Fitting a nanobody to the surface of NsrR

A lone tryptophan sits on a loop of NsrR, a helix-turn-helix transcriptional repressor from Eubacteriales. It lies at the edge of a mostly helical surface where nonpolar side chains mingle with charged ones, and this surface is the site for the nanobody designs described here. The structures and binding effects all come from model predictions, so experiments might tell a different story.

The target sequence is: MQLQTTTDYGIRIMCCLYDKDELITAPELSEQLGIPYPYLNKVLGQLRQAGLIEVVRGRFGGYRIMAGAEGITLYDIIKTMEGEIWVNPCLHKDGICTRNAIDICPVHKILESAQKQLIHSLAGVSLSEIADGNRKPLEGN

The starting nanobody is: QVQLVESGGGLVQVGGSLRLSCVVSGSFSADDYVGWYRQAPGKRREMVADIIFEDEEVYAGSVKGRFTISRDNAKKTSYLQMNNVKPEDTGVYYCRLRNRRIYWGQGTQVTVSS

Predicted structure:
Amino acid sequence: MQLQTTTDYGIRIMCCLYDKDELITAPELSEQLGIPYPYLNKVLGQLRQAGLIEVVRGRFGGYRIMAGAEGITLYDIIKTMEGEIWVNPCLHKDGICTRNAIDICPVHKILESAQKQLIHSLAGVSLSEIADGNRKPLEGN
Amino acid sequence: QVQLVESGGGLVQVGGSLRLSCVVSGSFSADDYVGWYRQAPGKRREMVADIIFEDEEVYAGSVKGRFTISRDNAKKTSYLQMNNVKPEDTGVYYCRLRNRRIYWGQGTQVTVSS
């Protein structure tokens, strides 16, 4: 599994908006975060559609985190940008094992366990922890 | 289109138990994520418990072993069973529904008294 570049952009935007106590315009986000403007607009649209951010229109408008959404997790951002996370095709909701052995395949069970651990790790990381890590690297140990 | 209504909040003594309920009106699928979040005075909202992909349950470290999230899809309801409550558990508790979009309830106050 490899996260898309737009997922990294989504994480940067959410962290930036979390850190600031003000509305931030799309041009400001593009400049500060090094995100090309066409991709920025797409990612802002996805985050807004998912209810993570809101836009305030007008002369002094901009973007901010939706009220209450500041408590979301890294998993929420990744799900917004990627949808469901699949370690292997046979774990996909519509997935079919080419050997027709999903129910008894030991590799399938191992990959299912690995996917659970990945999801638990991502769902355990709050937006505040990500934002603090941008000022200083998070310590995993 | 989707509305979430929390109930069951109130005053509870340290070490006591409380059960929160969240009823969803409108669209509700077994594949939708349900969760409980809380906001203590002067703090930002934080995750307490989520049921996410493939019914996996995720808990904040501070509530593991004390709180249990569950759901009843037929009743379009999620529950947070709070056992052995502590003063740190005081706050407004919000239920959450997630499909393509995140939806929040209005919140219910939980106050833990000594």
């Amino acid at each position: 599994m490899q996260l898309q570049t737009t997922t990294d952009y989504g994480i940067r935007i959410m962290c930036c908006l979390y850190d600031k106590d003000e509305l931030i315009t799309a041009p400001e986000l593009s400049e500060q975060l090094g995100i090309p403007y066409p991709y920025l607009n797409k990612v802002l649209g996805q985050l807004r559609q998912a209810g993570l951010i809101e836009v305030v229109r007008g002369r002094f408008g901009g973007y901010r985190i939706m009220a209450g959404a500041e408590g979301i997790t890294l998993y929420d951002i990744i799900k917004t940008m990627e949808g469901e996370i699949w370690v292997n095709p046979c774990l996909h909701k519509d997935g079919i094992c080419t050997r027709n052995a999903i129910d008894i395949c030991p590799v399938h069970k191992i990959l299912e366990s690995a996917q659970k651990q990945l999801i638990h790790s991502l769902a355990g990381v709050s937006l505040s922890e990500i934002a603090d890590g941008n000022r200083k690297p998070l310590e995993g140990n | 289109q989707v509305q979430l209504v929390e109930s069951g909040g109130g005053l509870v003594q340290v070490g006591g138990s409380l059960r929160l309920s969240c009823v969803v009106s409108g669209s509700f699928s077994a594949d939708d994520y349900v969760g409980w979040y809380r906001q203590a005075p002067g703090k930002r909202r934080e995750m307490v418990a989520d049921i996410i992909f493939e019914d996996e349950e995720v808990y904040a470290g501070s509530v593991k072993g004390r709180f249990t999230i569950s759901r009843d899809n037929a009743k379009k309801t999620s529950y947070l069973q709070m056992n052995n409550v502590k003063p740190e558990d005081t706050g407004v508790y919000y239920c959450r529904l997630r499909n393509r979009r995140i939806y929040w309830g209005q919140g219910t106050q939980v106050t833990v008294s000594s």

Residues are numbered sequentially along each chain, without an antibody numbering scheme. The nanobody uses all three of its binding loops. CDR1 lies near the target's Tyr75 and Glu84, CDR2 meets the tryptophan, Trp86, and the helix carrying Ile119, and CDR3 reaches from the target's Ala50 to its Asp76 and Lys79. Each variant is made from the working design, the best one so far, and compared with it.

The first variant is R98V, in CDR3. The binder's Arg98 forms a salt bridge with the target's Asp76, hydrogen bonds to that residue's backbone and to Thr80, and lies against Lys79. With valine, the nanobody is predicted to bind more weakly. Val98 keeps only the Lys79 contact, probably because it is too short to replace the arginine's polar interactions with much packing.

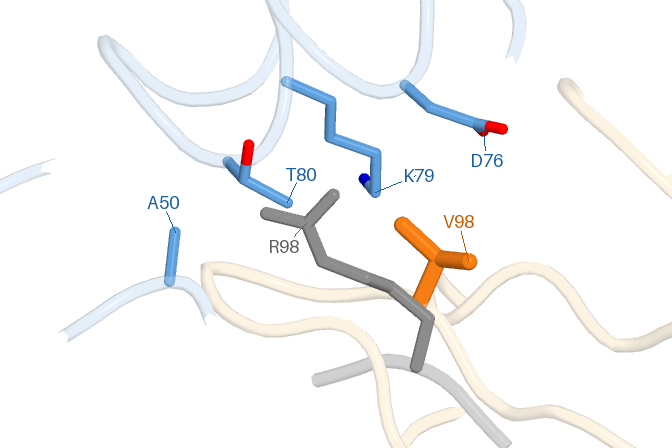
R98V is shown with the old side chain in gray, the new one in orange, and target residues including Asp76, Lys79 and Thr80 in blue. In every panel, a dashed line is a polar contact in that particular model; the text goes by what most predictions agree on, which may be fewer bonds.

R98E reverses the charge of the same arginine, the partner of the target's Asp76. Predicted binding is far weaker. The model cannot place this nanobody reliably, so there are no new contacts to read, but repulsion between the glutamate and Asp76 is a plausible cause.

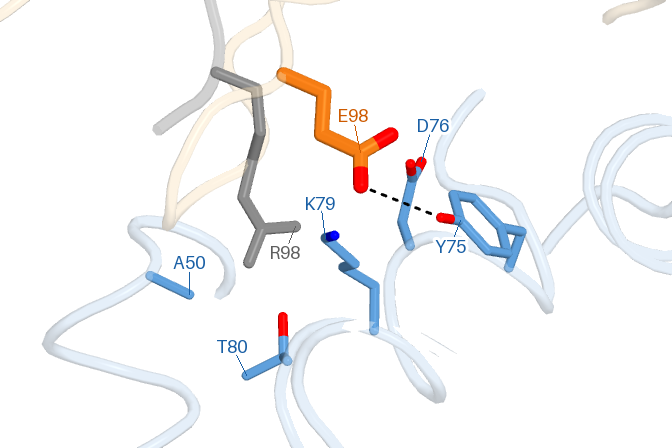
R98E is drawn beside the target's Asp76, Lys79 and Thr80.

The next variant combines D31T in CDR1 with F53P and E56V in CDR2. The binder's Asp31 pairs with the target's Lys93, and its Phe53 rests on Glu84, Trp86 and Ile119. Its Glu56 makes a salt bridge to Lys116 and a hydrogen bond to His120. This combination is predicted to bind much more weakly, and no dependable complex emerges. Giving up charge pairs and an aromatic ring together may cost too much, though no single substitution can be blamed.

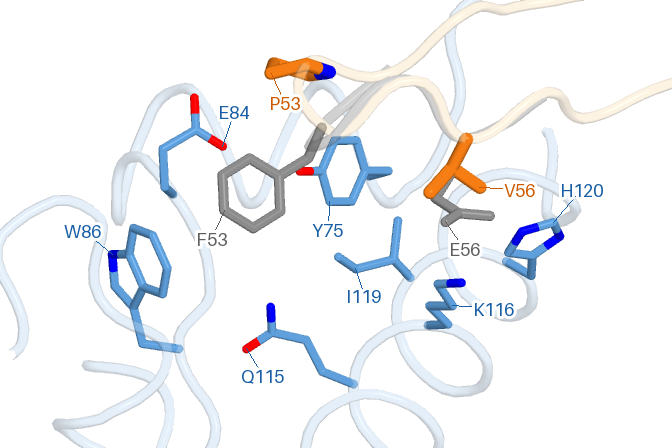
F53P and E56V are laid onto the earlier design's pose, near the target's Trp86, Lys116, Ile119 and His120.

R101Y replaces a CDR3 arginine that leans on the target's Ala50. The tyrosine version is predicted to bind far more weakly, and its position on the target is uncertain. The arginine's modest contact does not explain so large an effect.

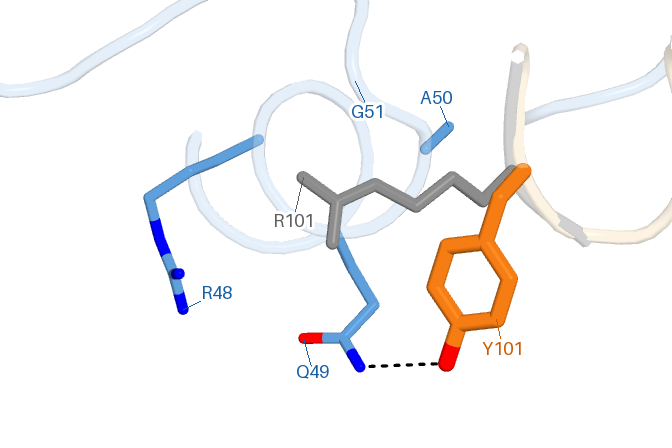
R101Y appears with the target's Arg48, Gln49, Ala50 and Gly51.

F53Y adds a hydroxyl to the CDR2 ring that rests on the target's Glu84, Trp86 and Ile119. The model predicts much weaker binding and settles on no clear arrangement. There may be too little room for the hydroxyl, or it may be costly to strip of water beside these largely nonpolar neighbors.

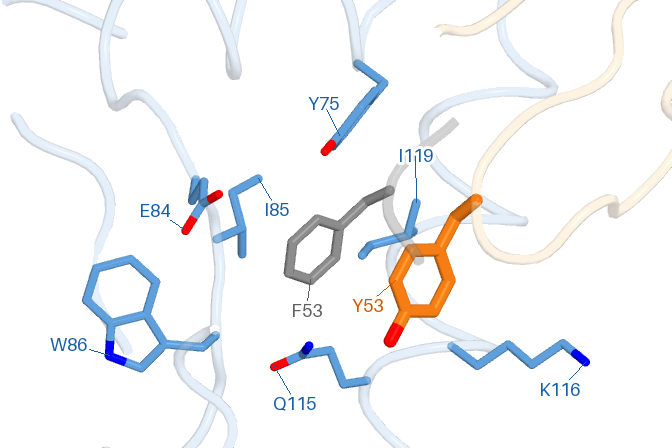
F53Y is shown among the target's Tyr75, Glu84, Trp86 and Ile119.

One position along, E54L replaces a binder glutamate that sits close to another negative charge, the target's Glu112. This variant is predicted to bind more tightly. Leu54 settles against the target's Gln115, Lys116 and Ile119, while the binder's Arg101 gains a hydrogen bond to the backbone of Gln49. The substitution likely both relieves repulsion and adds nonpolar contact with the helix. E54L is carried into the working design.

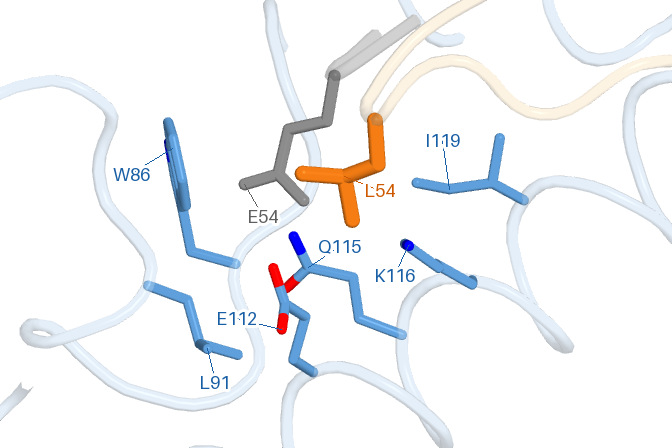
E54L is drawn with the target's Glu112, Gln115, Lys116 and Ile119.

R98F puts phenylalanine in place of the CDR3 arginine that bonds to the target's Asp76 and Thr80 and touches Lys79. Predicted binding tightens. The ring lies against Asp76 and Lys79, and the binder's neighboring Asn99 gains a backbone hydrogen bond to Lys79. Charged side chains have carbon stems that a flat ring can cover, and here that packing may be worth more than the lost polar bonds, especially as the binder's Arg96 still pairs with Asp76. The working design now carries E54L and R98F.

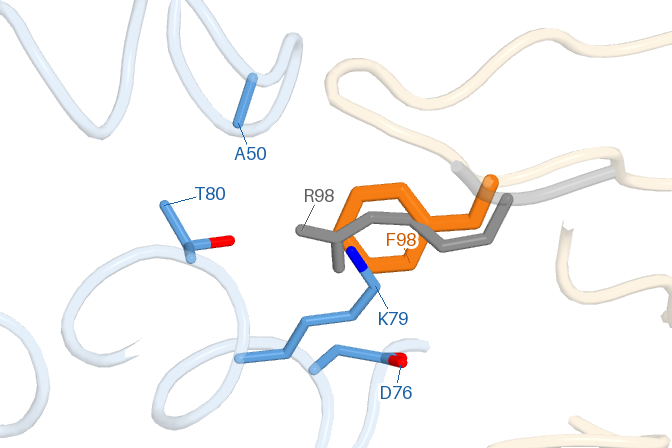
R98F appears alongside the target's Ala50, Asp76, Lys79 and Thr80.

F53P, E56V and F98H come next as a group. In the working design, Phe53 touches the target's Glu84, Trp86 and Ile119, Glu56 touches its Lys116, and Phe98 covers its Asp76 and Lys79. The variant is predicted to bind more weakly. Pro53 only grazes the old ring's partners, although Val56 spreads over Lys116, Ile119 and His120, and His98 adds hydrogen bonds to Asp76 and Thr80. Other bonds shift too, and the one from the binder's Asn99 disappears. Lost packing may outweigh the gains, but the three effects cannot be separated here.

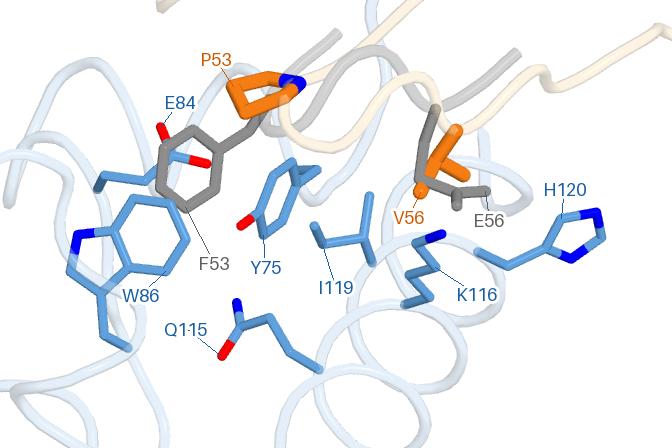
F53P and E56V are shown with the target's Glu84, Trp86, Lys116, Ile119 and His120.

Y33S shrinks a CDR1 tyrosine that hydrogen bonds to the target's Tyr75 and Glu84 and lies against Tyr75 and Lys79. The nanobody is predicted to bind about as tightly as before. Ser33 hardly reaches the target, but the binder's Glu56 picks up contact with Ile119, and its Phe98 gains a backbone hydrogen bond to Lys79. These adjustments may compensate, or the tyrosine may contribute less than its contacts suggest. The working design keeps Tyr33.

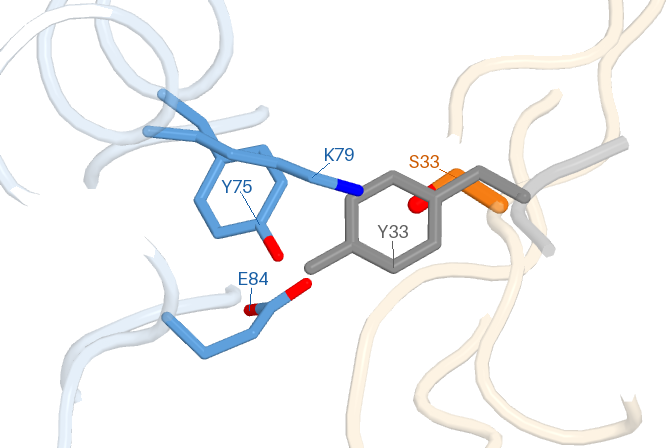
Y33S is drawn next to the target's Tyr75, Lys79 and Glu84.

Another variant joins F53Y and L54R with I102F in CDR3. The binder's Phe53 and Leu54 cover the target patch around Trp86, Gln115 and Ile119, while its Ile102 touches the target's Leu52 and shares a backbone hydrogen bond with Ala50. Far weaker binding is predicted. The new contacts look attractive: Tyr53 hydrogen bonds to Gln115, Arg54 pairs with the target's Glu112 and bonds to its Leu91 backbone, and Phe102 extends to Asp76. However, the binder's Ile52 loses Ile119, its Phe98 loses Asp76, and position 53 leaves Trp86. The added polar bonds seem a poor trade for that packing.

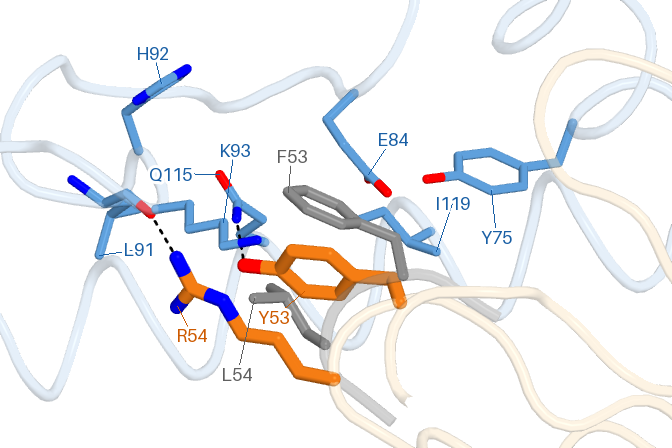
F53Y and L54R appear with the target's Glu84, Leu91, Gln115 and Ile119.

Y33R puts a positive charge where the binder's tyrosine meets the target's Tyr75, Lys79 and Glu84. It is predicted to bind much more weakly, with no trustworthy placement on the target. Since serine is tolerated, the trouble probably comes from what arginine brings, perhaps a long, charged side chain too near Lys79.

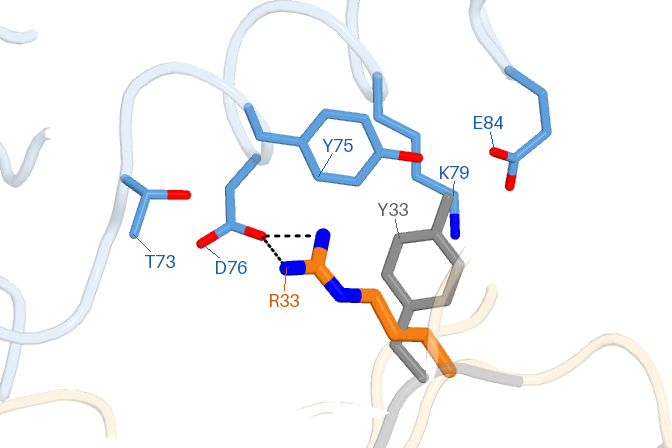
Y33R is shown near the target's Tyr75, Asp76, Lys79 and Glu84.

L54T, V58E and F98Y make three binder positions more polar. Leu54 rests on the target's Gln115, Lys116 and Ile119, Val58 on its His120 and Ala123, and Phe98 on its Asp76 and Lys79. Predicted binding falls sharply, and the model finds no convincing complex. Disturbed nonpolar packing is a reasonable guess, though each substitution's share is unknown.

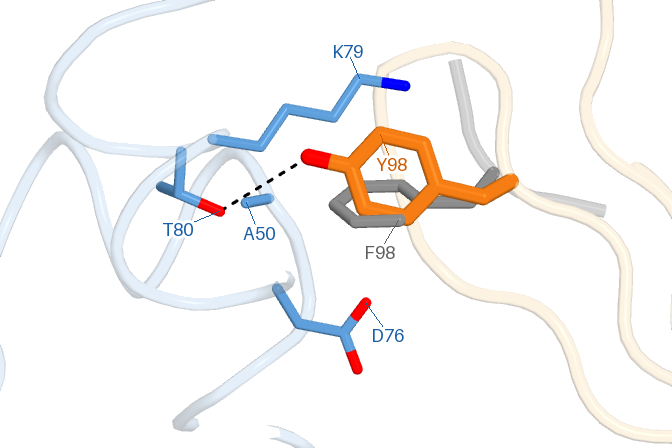
The F98Y substitution of this variant is drawn with the target's Asp76, Lys79 and Thr80.

V58L adds one carbon to the CDR2 side chain facing the target's His120 and Ala123. The result is predicted to bind far more weakly. Leu58 touches the same residues, but the binder's Leu54 loses contact with Gln115. The larger side chain may nudge the loop away from the helix, although the contacts hardly account for the size of the drop.

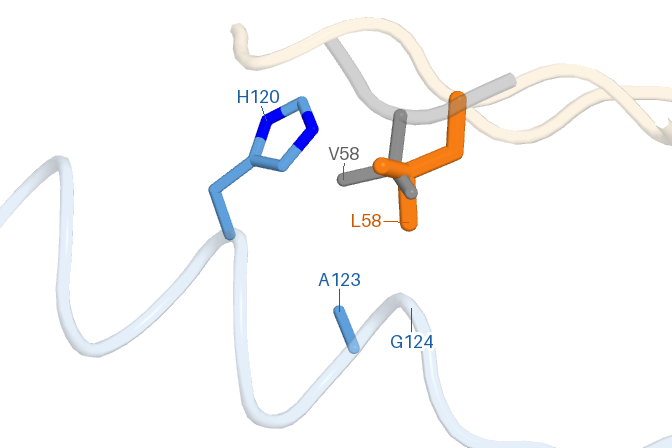
V58L appears beside the target's His120, Ala123 and Gly124.

F98Y on its own adds a hydroxyl to the CDR3 ring covering the target's Asp76 and Lys79. The prediction is much weaker binding. Tyr98 keeps the packing and even gains a hydrogen bond to the target's Thr80, so the contacts offer no direct explanation. One possibility is that this bond fails to repay the cost of taking the hydroxyl out of water.

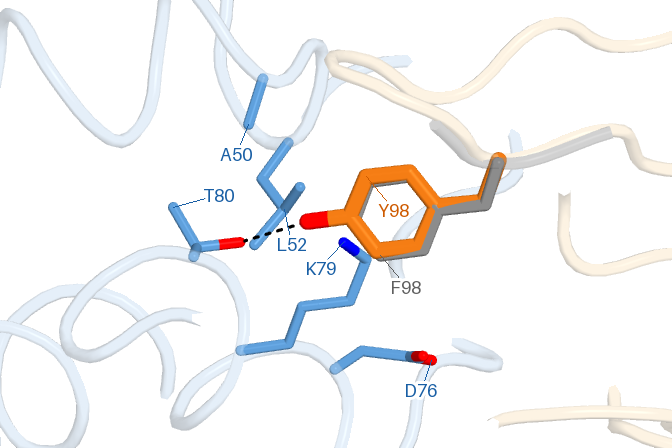
F98Y is shown with the target's Ala50, Leu52, Asp76, Lys79 and Thr80.

F53P alone removes the CDR2 ring from the target's Glu84, Trp86 and Ile119. This nanobody is predicted to bind more weakly. Pro53 touches the target's Tyr75 and Ile119 but misses Glu84 and Trp86, and the binder's Ile52 loses its contact with Tyr75. With these neighbors, proline seems to cover the patch less well than phenylalanine.

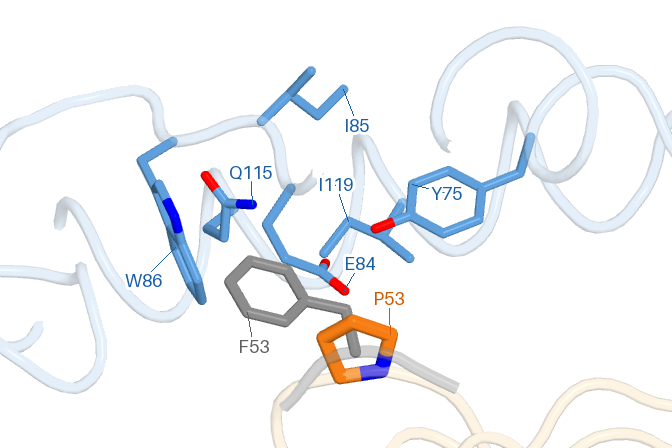
F53P is drawn among the target's Tyr75, Glu84, Trp86 and Ile119.

F98H alone swaps the phenylalanine over the target's Asp76 and Lys79 for a smaller, polar ring. Binding is predicted to be far weaker, and the geometry of the complex is left unresolved. Together with the tyrosine result, this suggests that a ring here should be nonpolar. Context appears to matter as well, since F98H accompanied by F53P and E56V fares less badly.

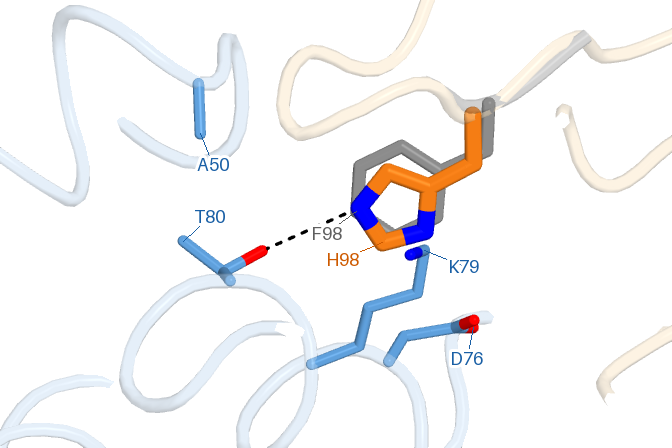
F98H appears next to the target's Asp76, Lys79 and Thr80.

D31S, I52L and F53P alter CDR1 and CDR2 together. In the working design, Asp31 has no stable partner, Ile52 touches the target's Tyr75 and Ile119, and Phe53 rests on its Glu84, Trp86 and Ile119. The variant is predicted to bind more tightly and becomes the working design. The binder's Leu52 holds on to Tyr75 and Ile119, Pro53 reaches both of these and Trp86, and Leu54 now meets Trp86 too. Ser31 only brushes the target's Lys93, and the binder's Tyr33 loses its hydrogen bond to Tyr75 while gaining packing on Glu84. Because proline alone is unfavorable, one or both of its companions must make the difference. Leucine and proline may reshape the loop together, but a role for Ser31 cannot be excluded.

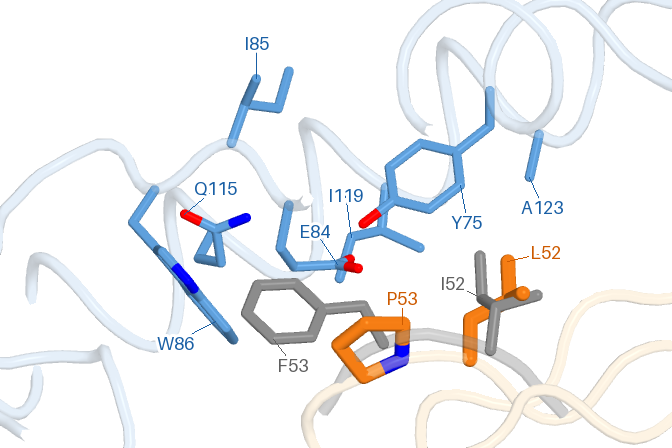
I52L and F53P are shown with the target's Tyr75, Trp86, Gln115 and Ile119.

This is the best design overall. It carries D31S, I52L, F53P, E54L and R98F, its interface is modelled with confidence, and it is predicted to bind far more tightly than the starting nanobody.

Its sequence is: QVQLVESGGGLVQVGGSLRLSCVVSGSFSASDYVGWYRQAPGKRREMVADILPLDEEVYAGSVKGRFTISRDNAKKTSYLQMNNVKPEDTGVYYCRLFNRRIYWGQGTQVTVSS

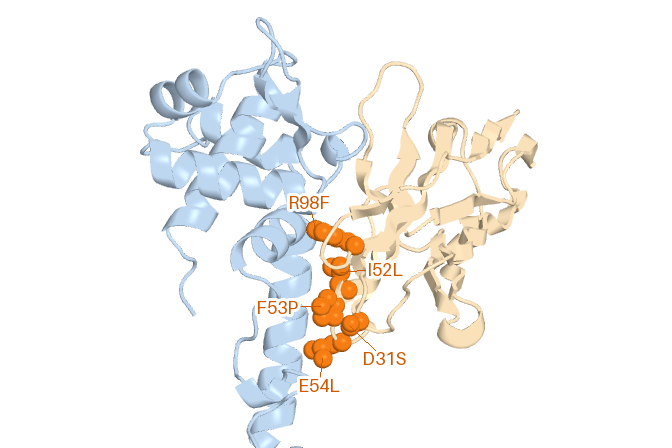
The whole final complex is shown with the target in pale blue, the binder in pale orange, and the side chains that differ from the start as orange spheres.

Against NsrR, the predictions favor close nonpolar packing in two places. One is the target patch of Tyr75, Trp86 and Ile119, well covered by leucine, proline and leucine at binder positions 52 to 54. The proline is favored only in combination, and without the changes at 31 and 52, phenylalanine does better. The other is the target's Asp76 and Lys79, where phenylalanine at binder position 98 does best and Arg96 supplies the salt bridge. Around these, the predictions favor keeping the binder's compact Val58 and its Arg101. The modelled interface also retains the backbone bond from Ile102 to the target's Ala50, and framework contacts around the target's Gly68 and Gly71.

The predictions argue against an acid facing the target's Glu112 or Asp76, tyrosine at binder position 53 or 98, histidine or valine at 98, and leucine at 58. Binder position 33 accepts tyrosine or serine, but not arginine. On this surface an extra hydrogen bond is a poor guide to predicted binding, and neighboring substitutions are best judged together.